# Editing an antibody Fv against a WYL domain-containing protein

The binder covers a surface made mostly of β-strands on a WYL domain-containing protein from a Tissierellia bacterium. Arginines and acidic residues lie there among hydrophobic side chains and accessible backbone groups.

Target sequence: MKVVAKPIEVLAVFSTDGNIRPYRFRVESQNHMQMIRVDRVICVEEERVAGIHAIHFDCRSRINDQEVMYQLRYQTHDCRWILFKI

Starting design: VH: QVQLVQSGAEVKKPGSSVKVSCKASGGLLRYHALGWVRQAPGQGLEWVGSVDWNTLKTNYARKFQGRVTITADKSSNIAYMELTSLRFEDTAVYYCARISLVDDMTLGRTYIADMRVWGQGTTVTVSS VL: QSALTQPPSASGSPGQSVTISCTGTYNDIGRLDSVSWYQQHAGKVPKLMIFEVSWRPSGVPDRFSGSKSGNTASLTVSGLQAEDEADYYCSSVDYDTGNLVFGGGTKLTVL

Predicted structure:
Amino acid sequence: MKVVAKPIEVLAVFSTDGNIRPYRFRVESQNHMQMIRVDRVICVEEERVAGIHAIHFDCRSRINDQEVMYQLRYQTHDCRWILFKI
Amino acid sequence: QVQLVQSGAEVKKPGSSVKVSCKASGGLLRYHALGWVRQAPGQGLEWVGSVDWNTLKTNYARKFQGRVTITADKSSNIAYMELTSLRFEDTAVYYCARISLVDDMTLGRTYIADMRVWGQGTTVTVSS
Amino acid sequence: QSALTQPPSASGSPGQSVTISCTGTYNDIGRLDSVSWYQQHAGKVPKLMIFEVSWRPSGVPDRFSGSKSGNTASLTVSGLQAEDEADYYCSSVDYDTGNLVFGGGTKLTVL
């Protein structure tokens, strides 16, 4: 996977048990915003990197007829989502 | 990152019980299950069962149903596996492992999958 | 005992490729993409090498690859090295029970 660290817009559910589930996100690709559905969340990790607390979501989606693995990060203090690796 | 530290070796008599602990530190368990796998001397890996850390629901391999109890204490981040009515063939190394919970939107199903983090193992010896 | 069938042993010379098979049923291999492979050196804890049939955790060399066809999963170790000598276990999820199942293990020898 390659580090891209792009800020993204995410549609997510915050469950009553405190779990977070990303469902869809938009990412800039060329001159358009591309909508990507999160097909599978494979692993979730809580991390503190360089003083930033974030939740890392290892995900898989079918994009352009190919299975793609990527990582989303939710920075809990700023409420910001990052497409970190693809 | 996440570390799993298990309780020390146990020597038990046939017919008794053993309770092995597994303490997690350095990471999030809420999105995972904690599972138990054993390995008898010179043998392969054998699934025992798991507990979903979020729901506390358990799932036991048929072979151990009725003899095993897996529990979790969220406040201490410790899981336990208790095996009762011990037999000589229960002699093994017992591993705990943190298991990924895969959330598959296409199937509408969550299931346990891979064990990325393992404890160091606890040797349980059943002898008279 | 084990629900998944692996050959008990496999061998190859340094630099060669070796493929280890893992055969089950539709219900435990064919239906879901949940196959994992574990490496275990003598006296050590198992280590995850492959998950989700074909994906490698960070730090696992790309000479380890996984695949699946029907009810048979495969682990291929290319560019065989002495350190690859170990026991290898496949595992998957049984769709009906939600329990993991393991293969019986394969002892890989580097000649």

Structures and outcomes alike are computed rather than measured, with each effect inferred by comparing predicted interfaces. Numbering is sequential along each chain. Binder residues are labelled VH or VL, and unlabelled residues belong to the target. The starting design is the first running best.

## Trial 1: VH serine 100 to asparagine; VL arginine 31 to lysine

VH Ser100 grazes Ile42 and Cys43, while VL Arg31 has no lasting contact. With both edits, predicted association with the target is on par with the running best, which is kept. VH Asn100 rests against Cys43 and VL Lys31 stays unengaged, so these conservative changes seem to add little.

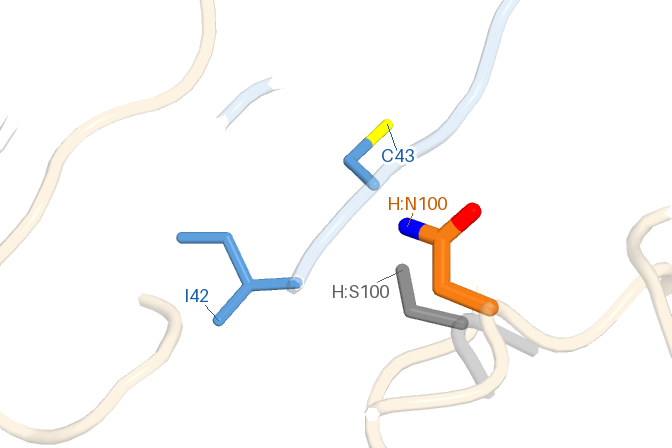
VH serine 100 to asparagine beside Ile42 and Cys43, with the old side chain gray, the new one orange and target residues blue. Here and below, any dashes link polar atoms that lie close in one sampled model; only those that persist from model to model count as bonds in the text.

## Trial 2: VH leucine 28 to lysine, arginine 30 to lysine, asparagine 54 to phenylalanine and serine 100 to threonine

VH Leu28 lies against Glu46 and VH Arg30 against Asn19. VH Asn54 brushes Asp17 and Asn19, and VH Ser100 brushes Ile42 and Cys43. This form is predicted to grip the target less tightly and is dropped.

VH Lys30 forms a salt bridge with Glu46, VH Phe54 meets Asp17 and VH Thr100 meets Cys43, but VH Lys28 makes only faint contact. The unedited VH Tyr31 trades its Asn19 contact and its hydrogen bond to the Ile20 backbone for contacts with Glu46 and Ile55. That shift may cost more than the salt bridge supplies.

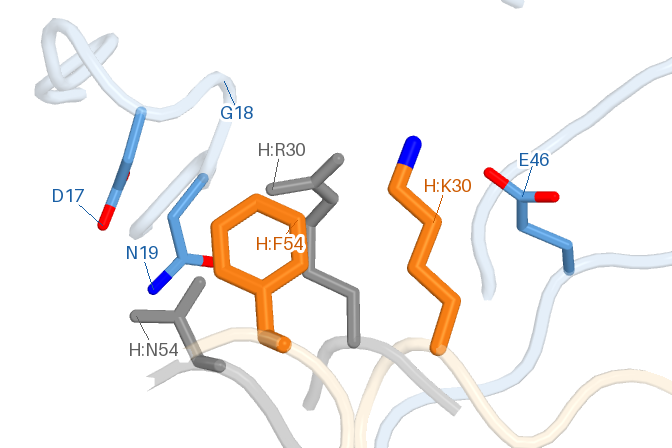
VH arginine 30 to lysine and asparagine 54 to phenylalanine, with Asp17, Asn19 and Glu46.

## Trial 3: VH aspartate 103 to phenylalanine, methionine 105 to leucine and threonine 106 to valine; VL arginine 31 to lysine

VH Asp103 forms a salt bridge with Arg21 and pairs backbone to backbone with Val41. VH Met105 pairs likewise with Asp39 and lies against Tyr23 and Arg37. VH Thr106 skims Arg37 and Asp39, and VL Arg31 is unengaged. The edits likely leave complex formation about unchanged, and the running best stands.

VH Phe103 gives up the salt bridge but contacts Arg21, Tyr23 and Val41. VH Leu105 still meets Tyr23, and VH Val106 settles on Asp39. Both backbone pairings survive, suggesting that they matter more than the charge at VH 103.

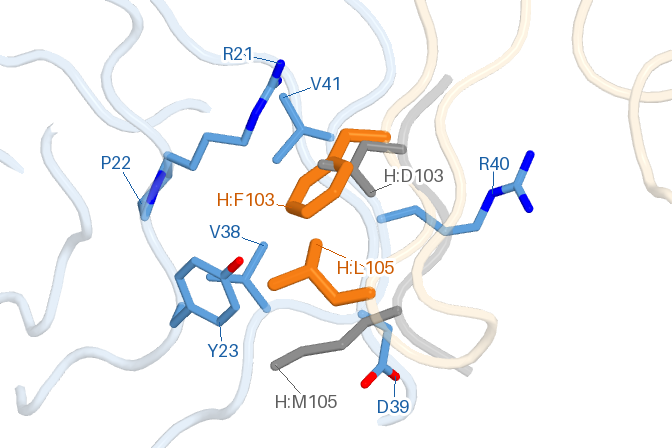
VH methionine 105 to leucine and aspartate 103 to phenylalanine, with Arg21, Tyr23, Asp39 and Val41.

## Trial 4: VH arginine 30 to lysine and valine 102 to alanine

VH Arg30 contacts Asn19, and VH Val102 sits on Ile42. According to the structural model, the pair decreases binding, so it is set aside.

VH Lys30 only brushes Glu46, and VH Ala102 only brushes Val41 and Ile42. As in trial 2, lysine at VH 30 coincides with VH Tyr31 losing its bond to Ile20. That loss and thinner cover of Ile42 plausibly outweigh new hydrogen bonds to Arg37 and Arg40.

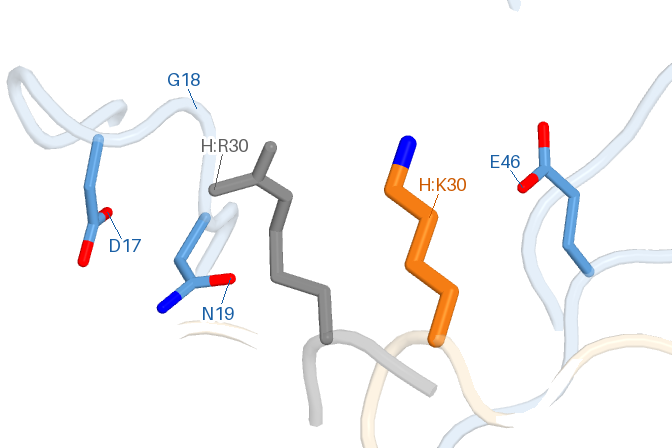
VH arginine 30 to lysine, with Asp17, Gly18, Asn19 and Glu46.

## Trial 5: VH tyrosine 31 to tryptophan, aspartate 103 to proline and aspartate 104 to leucine; VL phenylalanine 51 to leucine

VH Tyr31 touches Asn19 and Val44 and bonds to Ile20. VH Asp103 engages Arg21 and Val41, VH Asp104 forms a salt bridge with Arg40, and VL Phe51 covers Ile42 and Met69. One would expect this variant to bind far more weakly than the running best, which remains.

The model cannot place it reliably. The edits remove a hydroxyl and two charges, and proline could disturb backbone pairing, but their effects cannot be separated.

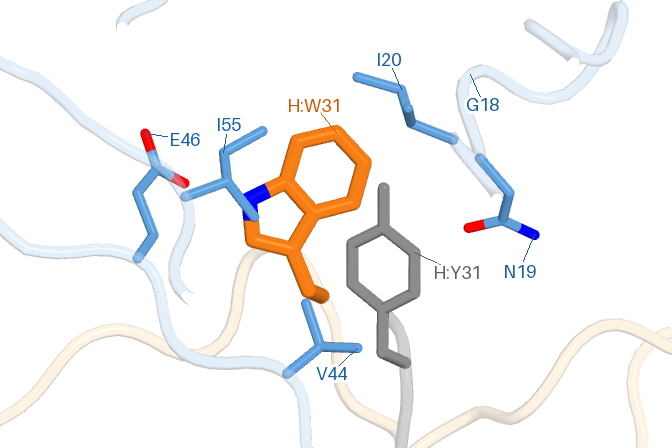
VH tyrosine 31 to tryptophan, with Asn19, Ile20 and Val44.

## Trial 6: VH asparagine 54 to glycine and leucine 101 to phenylalanine

VH Asn54 lightly touches Asp17 and Asn19, as VH Leu101 does Val41 and Ile42. The pair is computed to be unfavorable for binding and is not kept. VH Gly54 loses contact, VH Phe101 stays marginal, and VH Tyr31 gains contact with Glu46. These small changes do not explain the result.

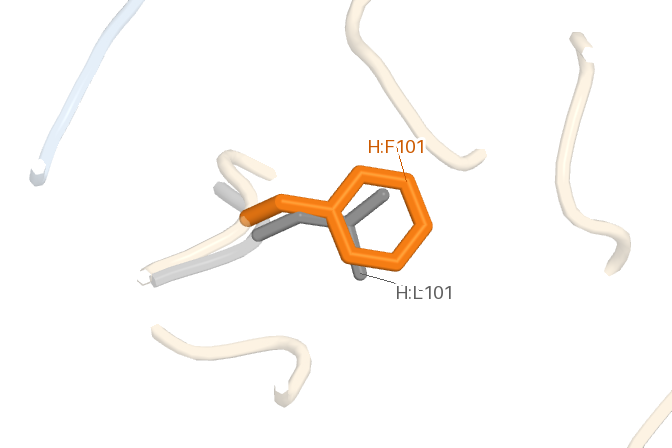
VH leucine 101 to phenylalanine, with no target residue near enough to draw.

## Trial 7: VH tyrosine 31 to isoleucine and valine 102 to tryptophan

VH Tyr31 spans Asn19, Ile20 and Val44, and VH Val102 rests on Ile42. Predicted association is strongly disfavored relative to the running best, and the variant is discarded. No dependable binding geometry emerges. Isoleucine cannot supply tyrosine's side-chain hydrogen bond, and tryptophan may be too large for valine's place.

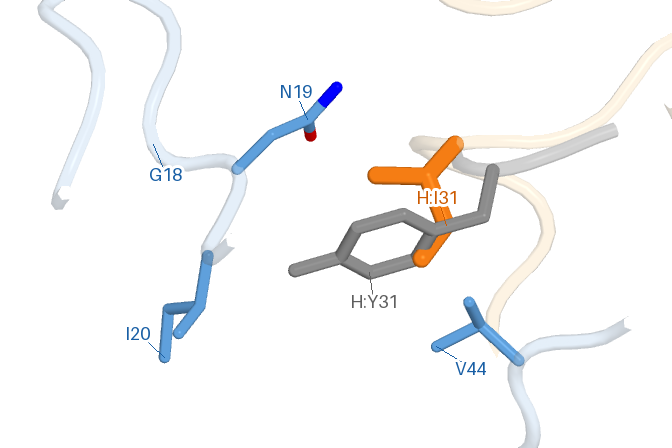
VH tyrosine 31 to isoleucine, laid onto the earlier design's pose, with Asn19, Ile20 and Val44.

## Trial 8: VH arginine 30 to leucine, tyrosine 31 to leucine, valine 102 to proline and tyrosine 111 to serine

VH Arg30 and VH Tyr31 share Asn19, VH Val102 contacts Ile42, and VH Tyr111 hydrogen-bonds to Arg40. This form is modelled as gripping the target much less tightly and is dropped. Its placement is uncertain, perhaps because CDR-H1 loses polar groups while proline constrains CDR-H3.

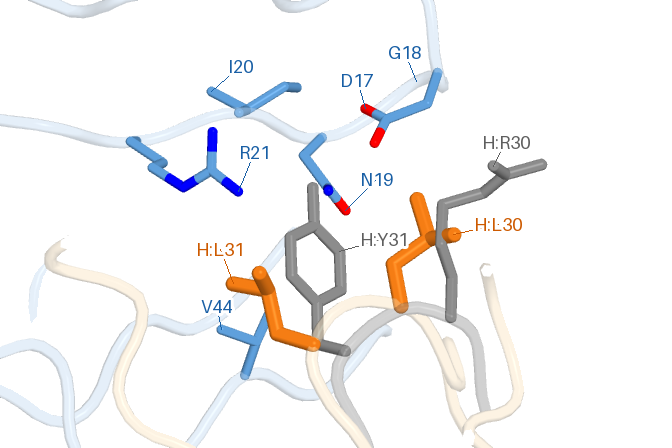
VH tyrosine 31 to leucine and arginine 30 to leucine, with Gly18, Asn19, Ile20 and Val44.

## Trial 9: VH tyrosine 31 to isoleucine, asparagine 54 to lysine, leucine 101 to tyrosine and valine 102 to tryptophan

VH Tyr31 bonds to Ile20 and VH Val102 meets Ile42, whereas VH Asn54 and VH Leu101 only skim the target. The set likely disfavors complex formation strongly, and the running best holds. Again no reliable complex is found. The two edits shared with trial 7 could account for this, so little is learned about the others.

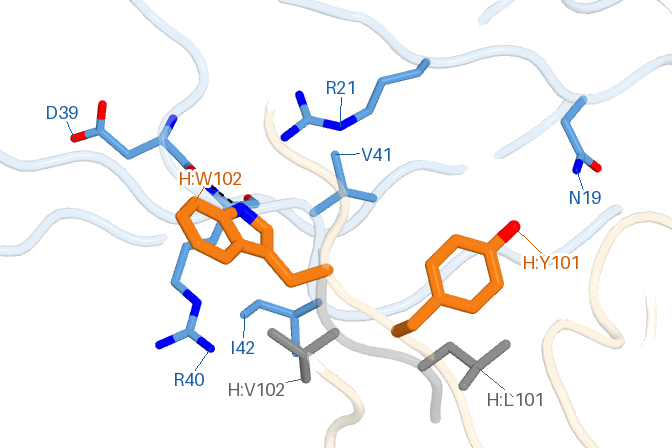
VH valine 102 to tryptophan and leucine 101 to tyrosine, with Arg40, Val41 and Ile42.

## Trial 10: VH arginine 30 to glutamine and asparagine 54 to lysine

VH Arg30 lies against Asn19, and VH Asn54 grazes Asp17 and Asn19. According to the structural model, the pair increases binding, and the variant becomes the running best.

VH Gln30 keeps the Asn19 contact, and VH Lys54 forms a salt bridge with Asp17. VH Leu28 also reaches Ile55, while VH Asp103 sits less closely against Arg21. Lysine's length and charge plausibly suit the acidic loop residue, although neither edit is tested alone.

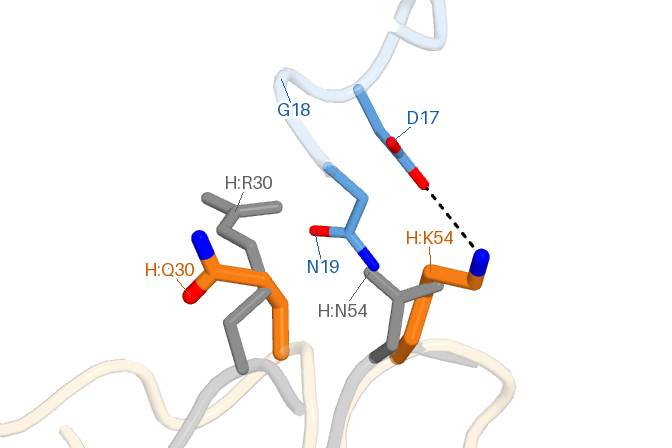
VH arginine 30 to glutamine and asparagine 54 to lysine, with Asp17, Gly18 and Asn19.

## Trial 11: VH glutamine 30 to arginine, lysine 54 to asparagine, methionine 105 to leucine and isoleucine 112 to leucine

VH Gln30 contacts Asn19, VH Lys54 pairs with Asp17, and VH Met105 meets Tyr23 and Asp39. VH Ile112 has no persistent contact. One would expect this variant to bind about as tightly as the running best, which is retained.

The Asp17 salt bridge disappears, but VH Arg30 hydrogen-bonds to the Gly18 backbone and VH Asn54 to Asn19. VH Leu105 keeps methionine's contacts and adds Arg37. These gains may compensate, so the salt bridge appears replaceable.

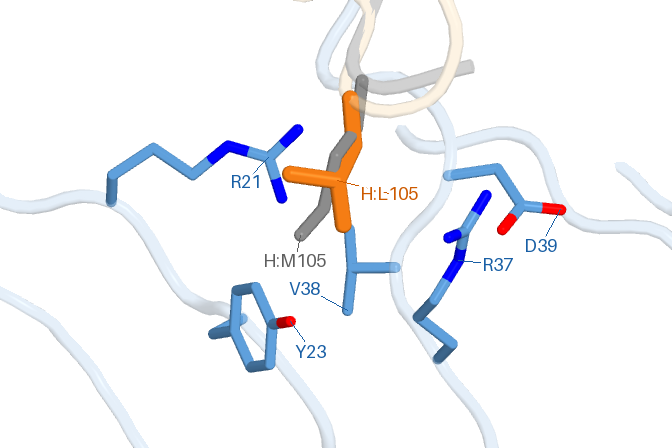
VH methionine 105 to leucine, with Tyr23, Arg37 and Asp39.

## Trial 12: VH leucine 28 to glutamine and tyrosine 31 to serine

VH Leu28 lies against Glu46 and Ile55, and VH Tyr31 engages Asn19, Ile20 and Val44. The edits are predicted to be unfavorable for binding and are not carried forward.

VH Gln28 merely brushes Glu46, VH Ser31 retains only Val44, and VH His32 loses its hydrogen bond to the Val44 backbone. Serine is probably too short to stand in for tyrosine, and glutamine suits the nonpolar Ile55 less well than leucine does.

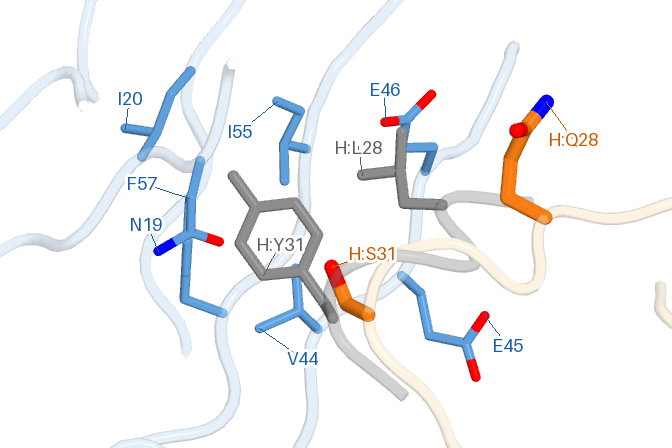
VH tyrosine 31 to serine and leucine 28 to glutamine, with Asn19, Ile20, Val44, Glu46 and Ile55.

## Trial 13: VH leucine 101 to isoleucine, aspartate 103 to valine, methionine 105 to glutamine and threonine 106 to valine

VH Leu101 grazes Val41 and Ile42, and VH Thr106 grazes Asp39. VH Asp103 engages Arg21 and Val41, while VH Met105 engages Tyr23 and Asp39. Predicted association is favored over the running best, and all four edits are carried forward.

VH Gln105 hydrogen-bonds to Arg21 and to the backbones of Pro22 and Val38. VH Val103 rests on Arg21, VH Val106 rests on Asp39, and VH Ile101 stays peripheral. Both backbone pairings persist. Glutamine's amide can both donate and accept hydrogen bonds, making it a plausible contributor, though the gain belongs to the set.

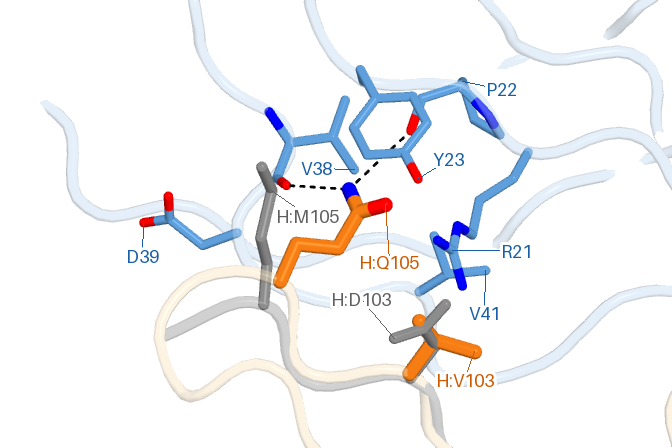
VH methionine 105 to glutamine and aspartate 103 to valine, with Arg21, Pro22, Tyr23, Val38, Asp39 and Val41.

## Trial 14: VH tyrosine 111 to phenylalanine; VL valine 53 to threonine

VH Tyr111 hydrogen-bonds to Arg40, and VL Val53 has no lasting contact. This form is predicted to grip the target more tightly and takes over as the running best.

VH Phe111 now lies against Arg40, as does VH Val102, and the backbones of VL Leu32 and VL Asp33 gain hydrogen bonds to it. Removing the hydroxyl may free Arg40 to take these partners. VL Thr53 stays off the target but could act indirectly.

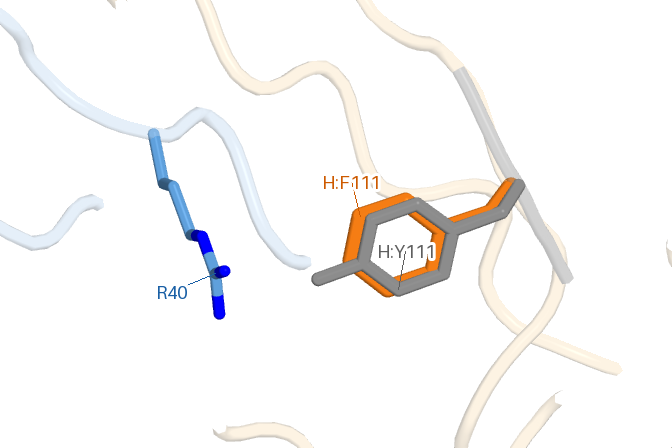
VH tyrosine 111 to phenylalanine beside Arg40.

## Trial 15: VH glutamine 105 to isoleucine; VL leucine 32 to glutamate

VH Gln105 bonds to the Pro22, Val38 and Asp39 backbones, and the VL Leu32 backbone bonds to Arg40. The pair likely disfavors complex formation and is set aside.

VH Ile105 keeps the Asp39 pairing and contacts Arg21, Tyr23 and Val38, but has no amide for the other bonds. VL Glu32 forms a salt bridge with Arg40, while VL Asp33 loses a backbone bond to Arg60. Since Arg40 already has two acidic partners, another may not repay these losses.

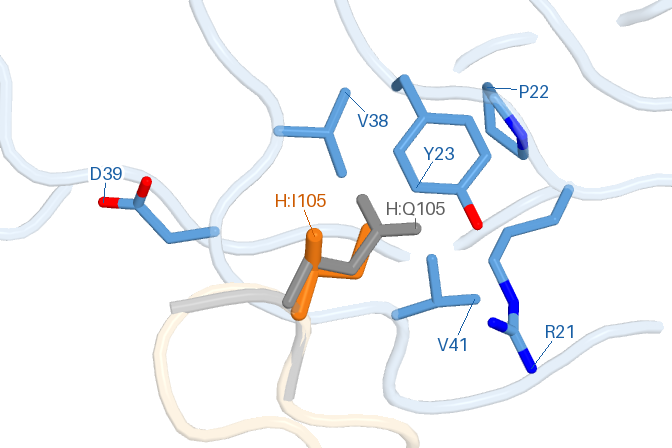
VH glutamine 105 to isoleucine, with Arg21, Pro22, Tyr23, Val38 and Asp39.

## Trial 16: VH histidine 32 to asparagine; VL serine 34 to threonine, phenylalanine 51 to tyrosine and glutamate 52 to serine

VH His32 bonds to the Val44 backbone, and VL Ser34 skims Arg40. VL Phe51 covers Ile42 and Met69, and VL Glu52 forms salt bridges with Arg40 and Arg60. According to the structural model, the edits decrease binding, so the running best stays.

VH Asn32 and VL Thr34 lose contact. VL Tyr51 leaves Met69 and hydrogen-bonds to Asp58, while VL Ser52 hydrogen-bonds to Arg60. VH Arg116 switches from Asp58 to Glu45, which VH Arg98 releases. The rearranged charge network probably fits less well, despite a new salt bridge between VL Asp33 and Arg40.

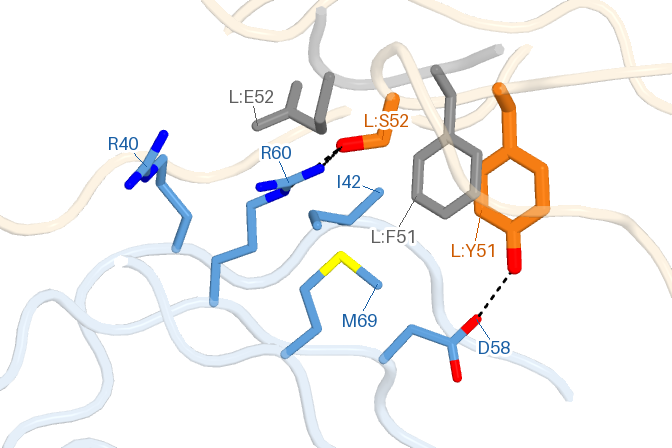
VL glutamate 52 to serine and phenylalanine 51 to tyrosine, with Arg40, Ile42, Asp58, Arg60 and Met69.

## The best design

The overall best combines the edits of trials 10, 13 and 14. Its interface is modelled with confidence, and it is predicted to bind far better than the starting design.

Final design: VH: QVQLVQSGAEVKKPGSSVKVSCKASGGLLQYHALGWVRQAPGQGLEWVGSVDWKTLKTNYARKFQGRVTITADKSSNIAYMELTSLRFEDTAVYYCARISIVVDQVLGRTFIADMRVWGQGTTVTVSS VL: QSALTQPPSASGSPGQSVTISCTGTYNDIGRLDSVSWYQQHAGKVPKLMIFETSWRPSGVPDRFSGSKSGNTASLTVSGLQAEDEADYYCSSVDYDTGNLVFGGGTKLTVL

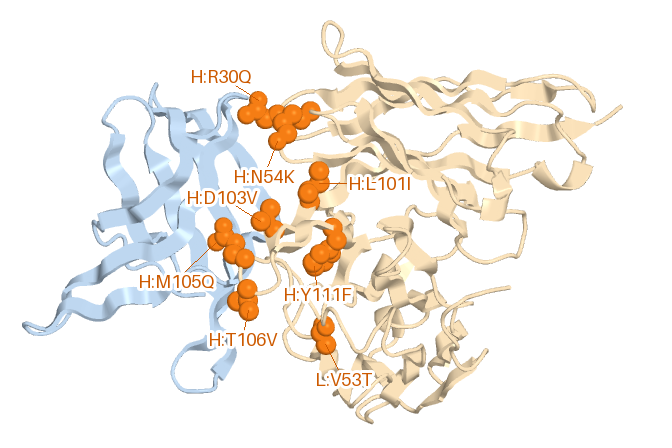
The whole final complex, with the target pale blue, the binder pale orange and side chains that differ from the start as orange spheres.

## What the predictions favor against this target

The predictions favor a CDR-H3 that pairs its backbone with Val41 and Asp39 through VH 103 and VH 105. Valine suits VH 102, against Ile42, and VH 103 needs no negative charge. At VH 105, glutamine reaches backbone groups that nonpolar side chains cannot bond to.

Arg40 is best surrounded by VH Phe111 and the acidic VH Asp104 and VL Glu52, with VL Glu52 and VL Asp33 pairing with Arg60. VH Arg98 and VH Arg116 complement Glu45 and Asp58, and VL Phe51 and VL Trp55 cover Met69. Toward the Asp17 loop, the models favor VH Tyr31, whose every replacement accompanies weaker predicted binding, along with VH Leu28, VH His32, and VH Gln30 together with VH Lys54.

The changes to avoid are lysine at VH 30, replacement of VH Tyr31, alanine, proline or tryptophan at VH 102, proline at VH 103, and loss of the acids facing Arg40. Each appears only alongside other edits, so these cautions are inferences.